User: What surface is there for a nanobody to cover on the SRCR domain of mouse SSC5D, a soluble scavenger receptor protein?

Target: LRLVSGPHGCAGRLEVWHGGRWGTVCDDGWDLRDAAVACRELGCGGALAAPGGARFGPGEGPVWMDDVGCGGGEEALRDCPRSPWGRSNCDHTEDAGLVCT

Starting nanobody: QVQLVESGGGLVQPGGSLRLSCVASGFTSEYDSYYIMGWFRQAPGKEREGLSRISGPNGEYTSYSDSVKGRFTISRDNAKNTVYLQMNSLKPEDTAVYYCARRKNSKIIPRNVDYWGQGTQVTVSS

In silico complex, binder last:
């Protein structure tokens, strides 16, 4: 995971490394439970917000994750339920962001 | 508490225009002010339908349903915490209660709405 185009290293557009490429996460279903998993994986503590709608600007490349449904206790975002990798009807105006504590 | 208050509804003739406003208040952090905003409507006997959304730090990302694209324009004034829906070329089928909504994500479906406004009636009479 990485955070891009945010005000600091623990806030920004969420990007995922998969298949040898950086890609984005669609904001559909993206919530604070998902953000908590991602924030913890990044070493950024807990989640303050899970903004969508390209709050931190649109990314590029594939939309790797969609319909992410973390319970909140997972160790990594990739362990959460989701649509198949790269299967999404979203565009980059729908990219998910992350704000950690 | 976050509150959404719509205004600007009323009676208008076909072909006319109206501008709806939605004032949002009660934000608890600066990141709450950047939640996705949208407009929905519900005509009598029909399900609530998504019309438009606006997002991005400066309101630069917009989308519209096919039923209103080209006729309606969503905009936002961040200084006033206000979202607008400019409705032009109104038709009798646009008659509905119009709702402002704050949303967690970009899909224009009712399930993704955090907060609904009370609604404002728009009537387009022949």

Reply: The site is mostly loops: target D27, D28 and W30, the stretch from L48 to P58, and N89, C90, T93 and E94, plus V99 on a strand. Numbering is sequential along each chain, without an antibody scheme. All structures and effects on binding here are computed from a model's assessment of the interface, and none is measured.

The starting nanobody has no reliable placement, so its contacts are unknown. It is the first reference, meaning the best design so far, on which each variant is built.

User: What does swapping the binder's Y to W at position 61, in CDR2, do?

Reply: Predicted binding is weaker, so the swap is dropped. Neither design settles on the target, leaving no contacts to explain why.

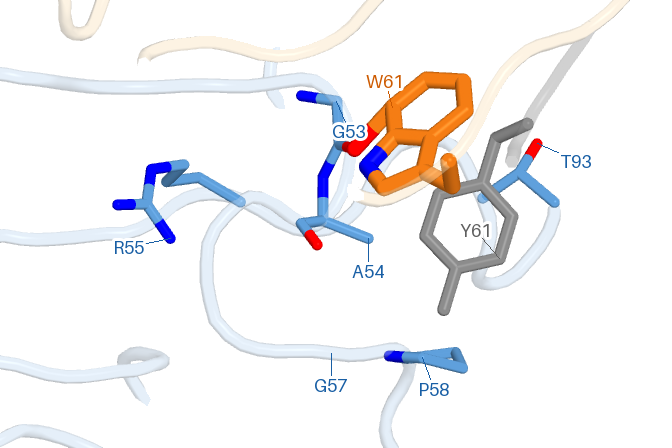
Y to W at position 61, old side chain gray and new orange, with target A54, P58 and T93 in blue. In every panel, a dashed line is a polar contact in that particular model; the text counts only contacts that most of the models share.

User: And R to Y at position 53 in CDR2, with S to H at position 106 in CDR3?

Reply: The pair underperforms in silico and is discarded. Its placement is uncertain, and neither swap can be singled out.

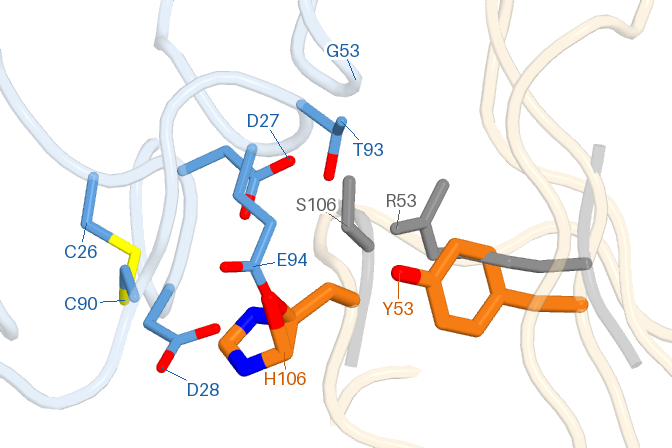
R to Y at position 53 and S to H at position 106, with target D27, T93 and E94.

User: Y to F at position 31 in CDR1, with K to P at position 107 in CDR3?

Reply: This variant is predicted to bind worse, so the reference stays. A hydroxyl and a charge are gone, but no dependable structure shows which matters.

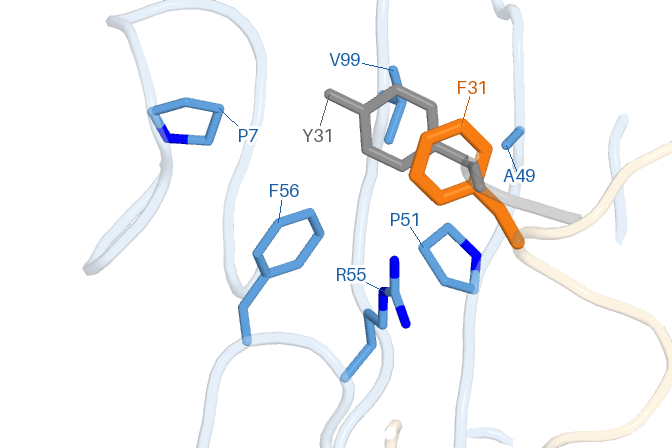
Y to F at position 31, with target A49, P51 and V99.

User: What about P to Y at position 57 in CDR2, plus N to G at position 105 and I to R at position 109 in CDR3?

Reply: Together they underperform in silico and are set aside. The binding geometry remains unresolved.

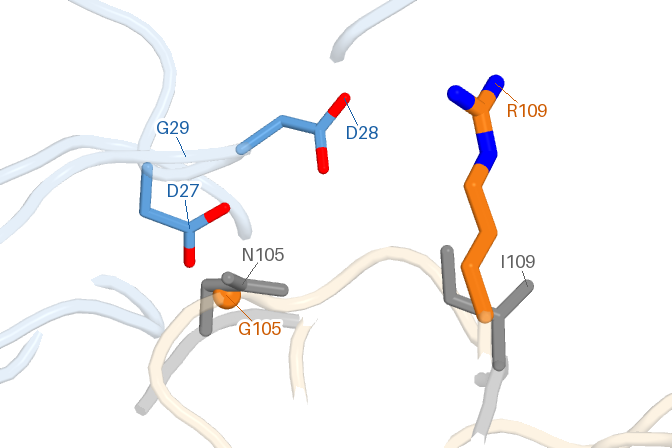
N to G at position 105 and I to R at position 109, with target D27 and D28.

User: G to L at position 56 and Y to K at position 61, both in CDR2?

Reply: Predicted binding is weaker, again without interpretable contacts. The start remains the reference.

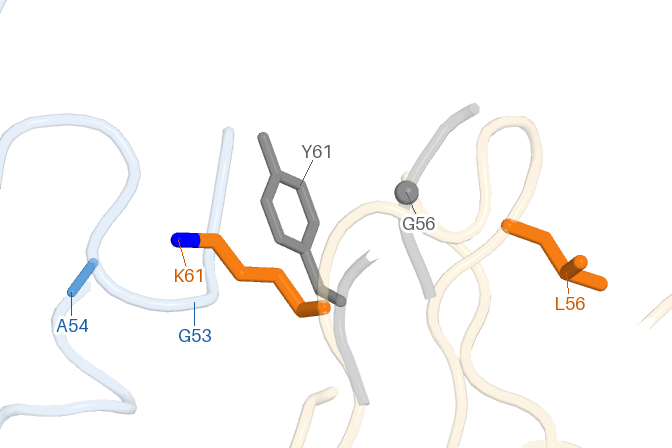
G to L at position 56 and Y to K at position 61, overlaid, with target G53 and A54.

User: S to R at position 33 in CDR1, with N to G at position 105 and I to R at position 109?

Reply: This variant is predicted to bind far better and becomes the reference. It has a defined placement, yet binder R33 only grazes target R55, binder G105 brushes target D27, and binder R109 has no consistent partner. Contacts hardly explain the gain, so loop shape may be involved. The two CDR3 swaps appear earlier alongside tyrosine 57, suggesting that adding R33, keeping P57, or both matter.

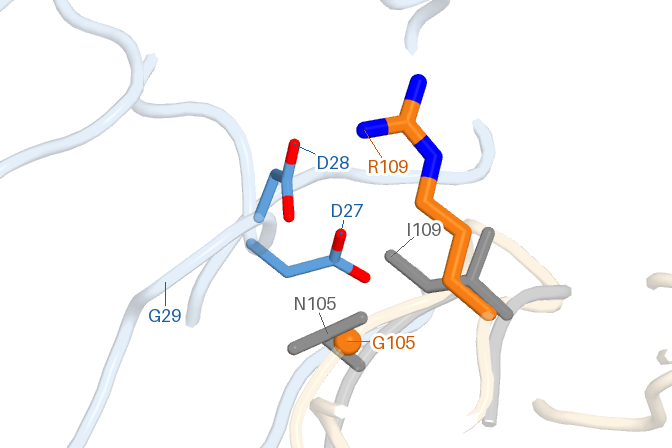
N to G at position 105 and I to R at position 109, with target D27, D28 and G29.

User: Y to F at position 34 in CDR1, with P to Y at position 57?

Reply: Binder Y34 rests against target P51, R55, F56 and V99, and binder P57 against target R55. Predicted binding is far weaker, so both stay. The variant loses its defined placement, perhaps because two contacts with R55 change at once.

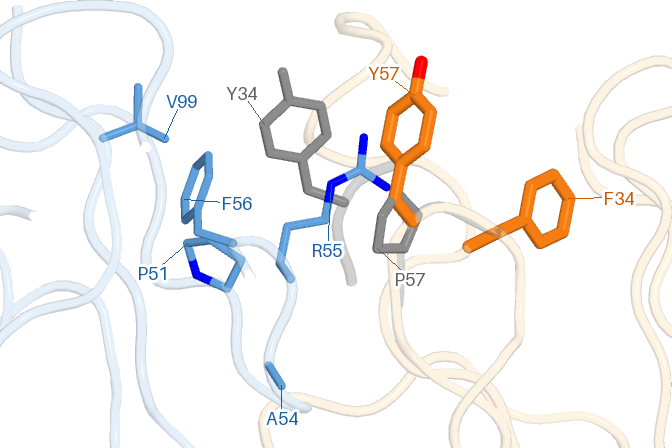
Y to F at position 34 and P to Y at position 57, overlaid, with target P51, R55 and F56.

User: I to V at position 36 in CDR1, again with P to Y at position 57?

Reply: Binder I36 lies against target G52 and G53, while the proline meets target R55. The variant underperforms badly in silico, cannot be placed reliably, and is dropped. Every variant carrying tyrosine 57 has lost ground, suggesting that proline's compact, rigid ring suits this loop.

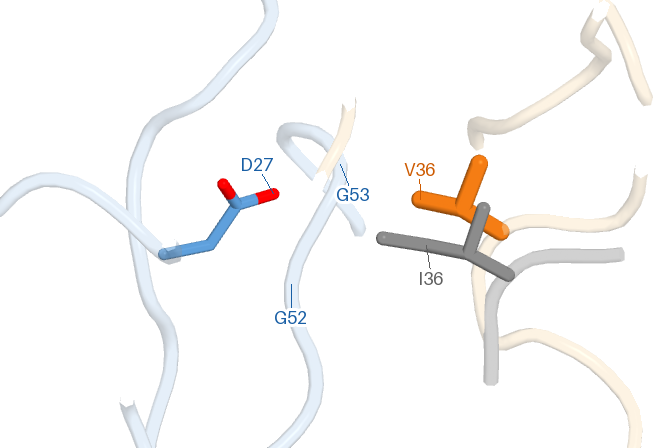
I to V at position 36, with target G52 and G53.

User: R to L at position 103 and V to A at position 113, in CDR3?

Reply: Neither original residue touches the target consistently. Predicted binding is stronger, and both swaps enter the reference. The replacements make no lasting contact either, while binder Y34 loses target F56, and binder Y35 loses its contact with target A49 and hydrogen bond to A50. Any benefit is probably indirect, perhaps through CDR3 conformation.

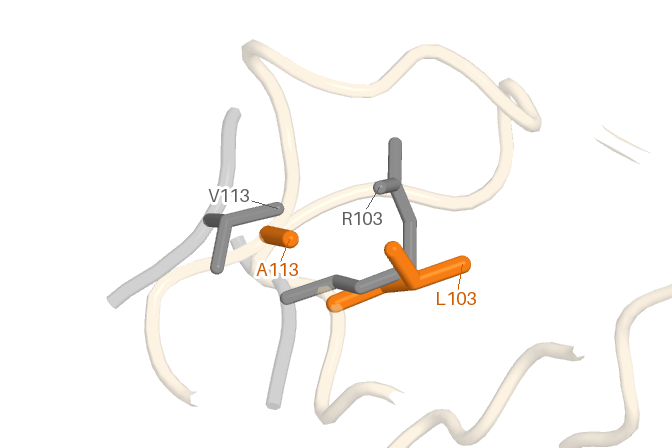
R to L at position 103 and V to A at position 113, with no target residue near enough to draw.

User: What about Y to F at position 34 alone?

Reply: In this reference, binder Y34 leans on target R55. Predicted binding is essentially unchanged, and tyrosine stays. The phenylalanine holds no steady contact, so the hydroxyl seems dispensable here.

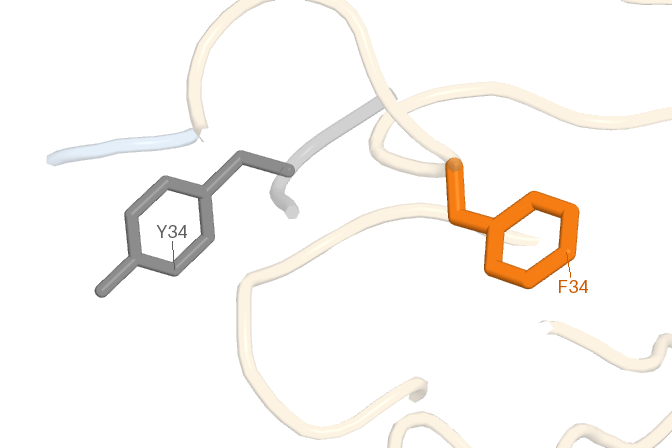
Y to F at position 34, overlaid, with no target residue within drawing range.

User: Y to T at position 61, with S to K at position 106?

Reply: Binder Y61 covers target A54, P58 and T93. Binder S106 hydrogen-bonds to target D27 through backbone and side chain, and touches E94. The variant is predicted to bind far worse and is discarded. It has no clear placement; losing the ring, crowding the serine's site, or both could be responsible.

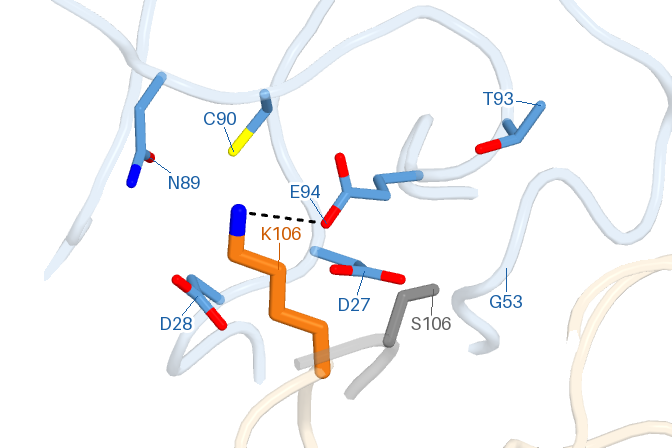
S to K at position 106, with target D27, D28 and E94.

User: And S to V at position 106 by itself?

Reply: This replaces the hydroxyl bonded to target D27. Predicted binding is much weaker, so serine stays. No trustworthy contacts emerge, but valine's side chain cannot hydrogen-bond. A need for something small and polar would also fit the histidine and lysine variants.

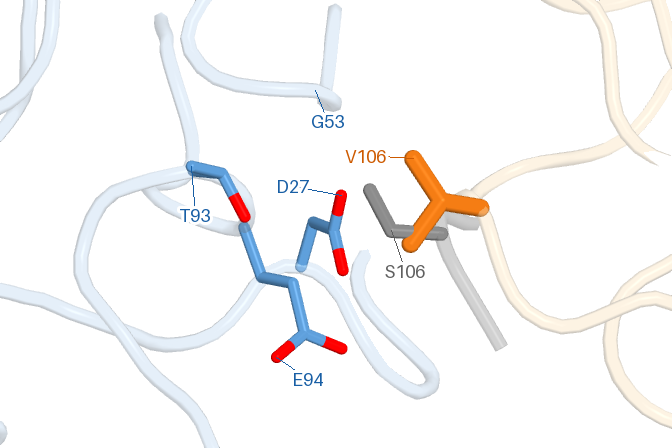
S to V at position 106, with target D27 and E94.

User: R to E at position 53, with R to Y at position 109?

Reply: Binder R53 hydrogen-bonds to target T93, and binder R109 now forms a salt bridge with target D28. The pair underperforms heavily in silico, so both arginines remain. Placement becomes uncertain, plausibly because removing two positive charges and adding a negative one suits this acidic patch poorly.

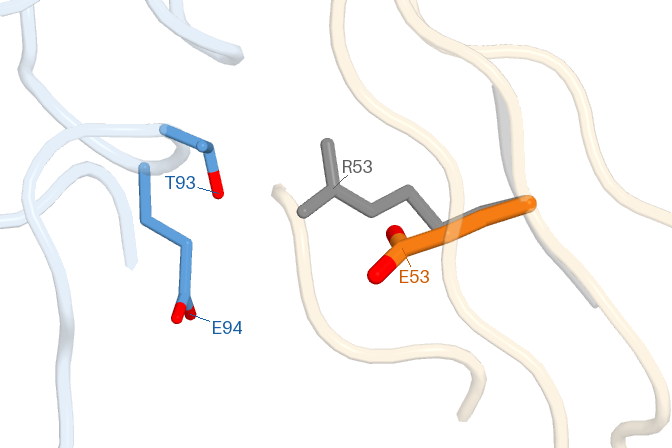
R to E at position 53, overlaid, with target T93 and E94.

User: Y to F at position 31, N to D at position 58 in CDR2, and K to P at position 107?

Reply: Binder Y31 sits against target L48, A49 and V99, while binder N58 has no regular partner. Binder K107 pairs with target E94 and hydrogen-bonds to the N89 backbone. Predicted binding is far weaker, and the reference holds. The variant's contacts are unresolved. Proline would remove the salt bridge and constrain CDR3, though the other swaps may contribute.

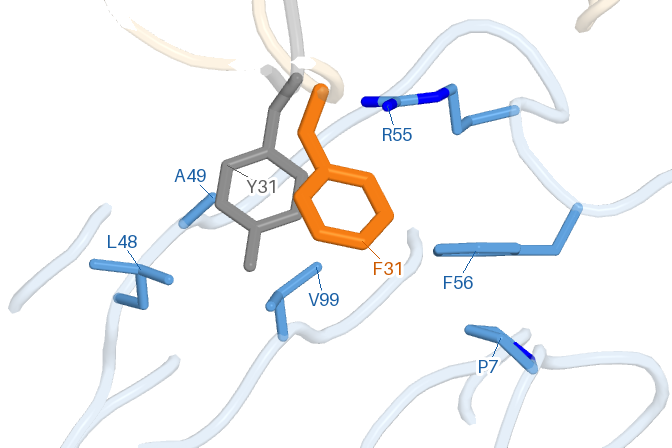
Y to F at position 31, with target L48, A49 and V99.

User: Y to F at position 34, with R to I at position 109?

Reply: The tyrosine touches target R55, and the arginine pairs with target D28. This variant is predicted to bind worse and is not kept. Binder F34 meets target A49, P51, R55 and V99, but the isoleucine finds no stable partner, and binder K107 loses its bond to target N89. Since the phenylalanine alone is neutral, the missing salt bridge is the likelier cause.

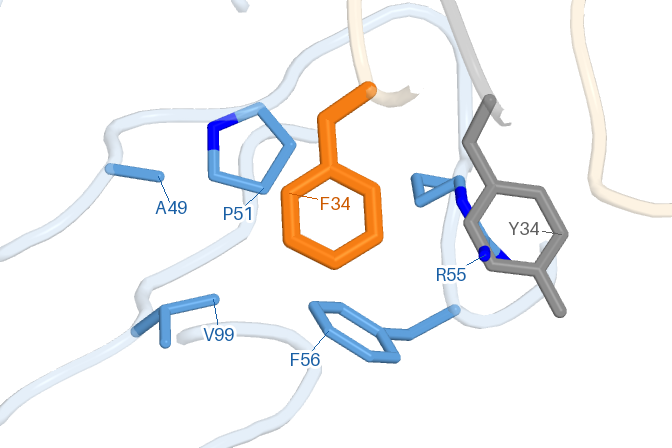
Y to F at position 34, with target A49, P51, R55 and V99.

User: What about I to V at position 36 alone?

Reply: The isoleucine contacts target G52 and G53. Valine outperforms it in silico and joins the reference. It only skims those glycines, but binder Y34 regains target F56, and binder Y35 recovers target A49 and the bond to A50's backbone. The smaller side chain may let CDR1 settle closer. This also points to tyrosine 57 in the earlier pairing, although that variant has a different background.

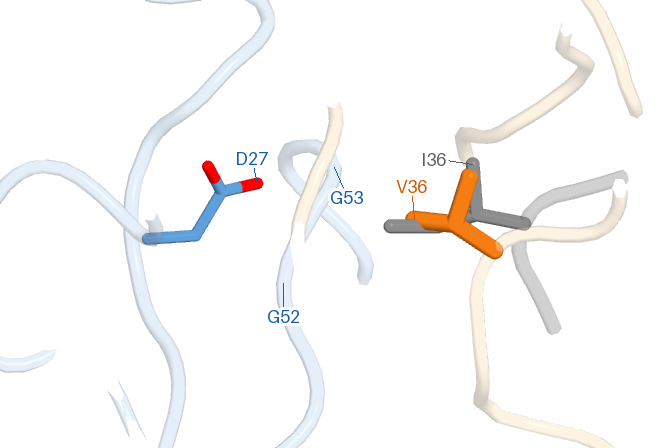
I to V at position 36, with target D27, G52 and G53.

User: Which design is best overall, and what does this target want?

Reply: The current reference, predicted to bind far better than the start, carries R33, V36, L103, G105, R109 and A113.

Final design: QVQLVESGGGLVQPGGSLRLSCVASGFTSEYDRYYVMGWFRQAPGKEREGLSRISGPNGEYTSYSDSVKGRFTISRDNAKNTVYLQMNSLKPEDTAVYYCARLKGSKIRPRNADYWGQGTQVTVSS

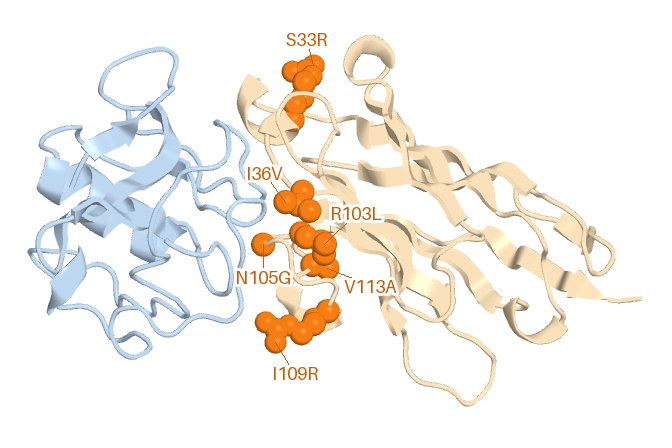
The final complex, target pale blue and binder pale orange, with side chains that differ from the start as orange spheres.

The predictions favor aromatic binder residues at 31, 34 and 35 over the largely nonpolar patch around target A49, P51 and V99, and at 61 against target A54, P58 and T93. Compact binder S55 and G56 hydrogen-bond to the backbone of target G53, with binder P57 against target R55.

On the polar side, they favor a small hydrogen-bond donor at binder 106 for target D27, and basic side chains at binder 53, 107 and 109 for target T93, E94 and D28, respectively. They also favor valine over isoleucine at 36. Bulk at 57 or 106 and loss of those positive charges look best avoided, though much of that evidence comes from combined swaps.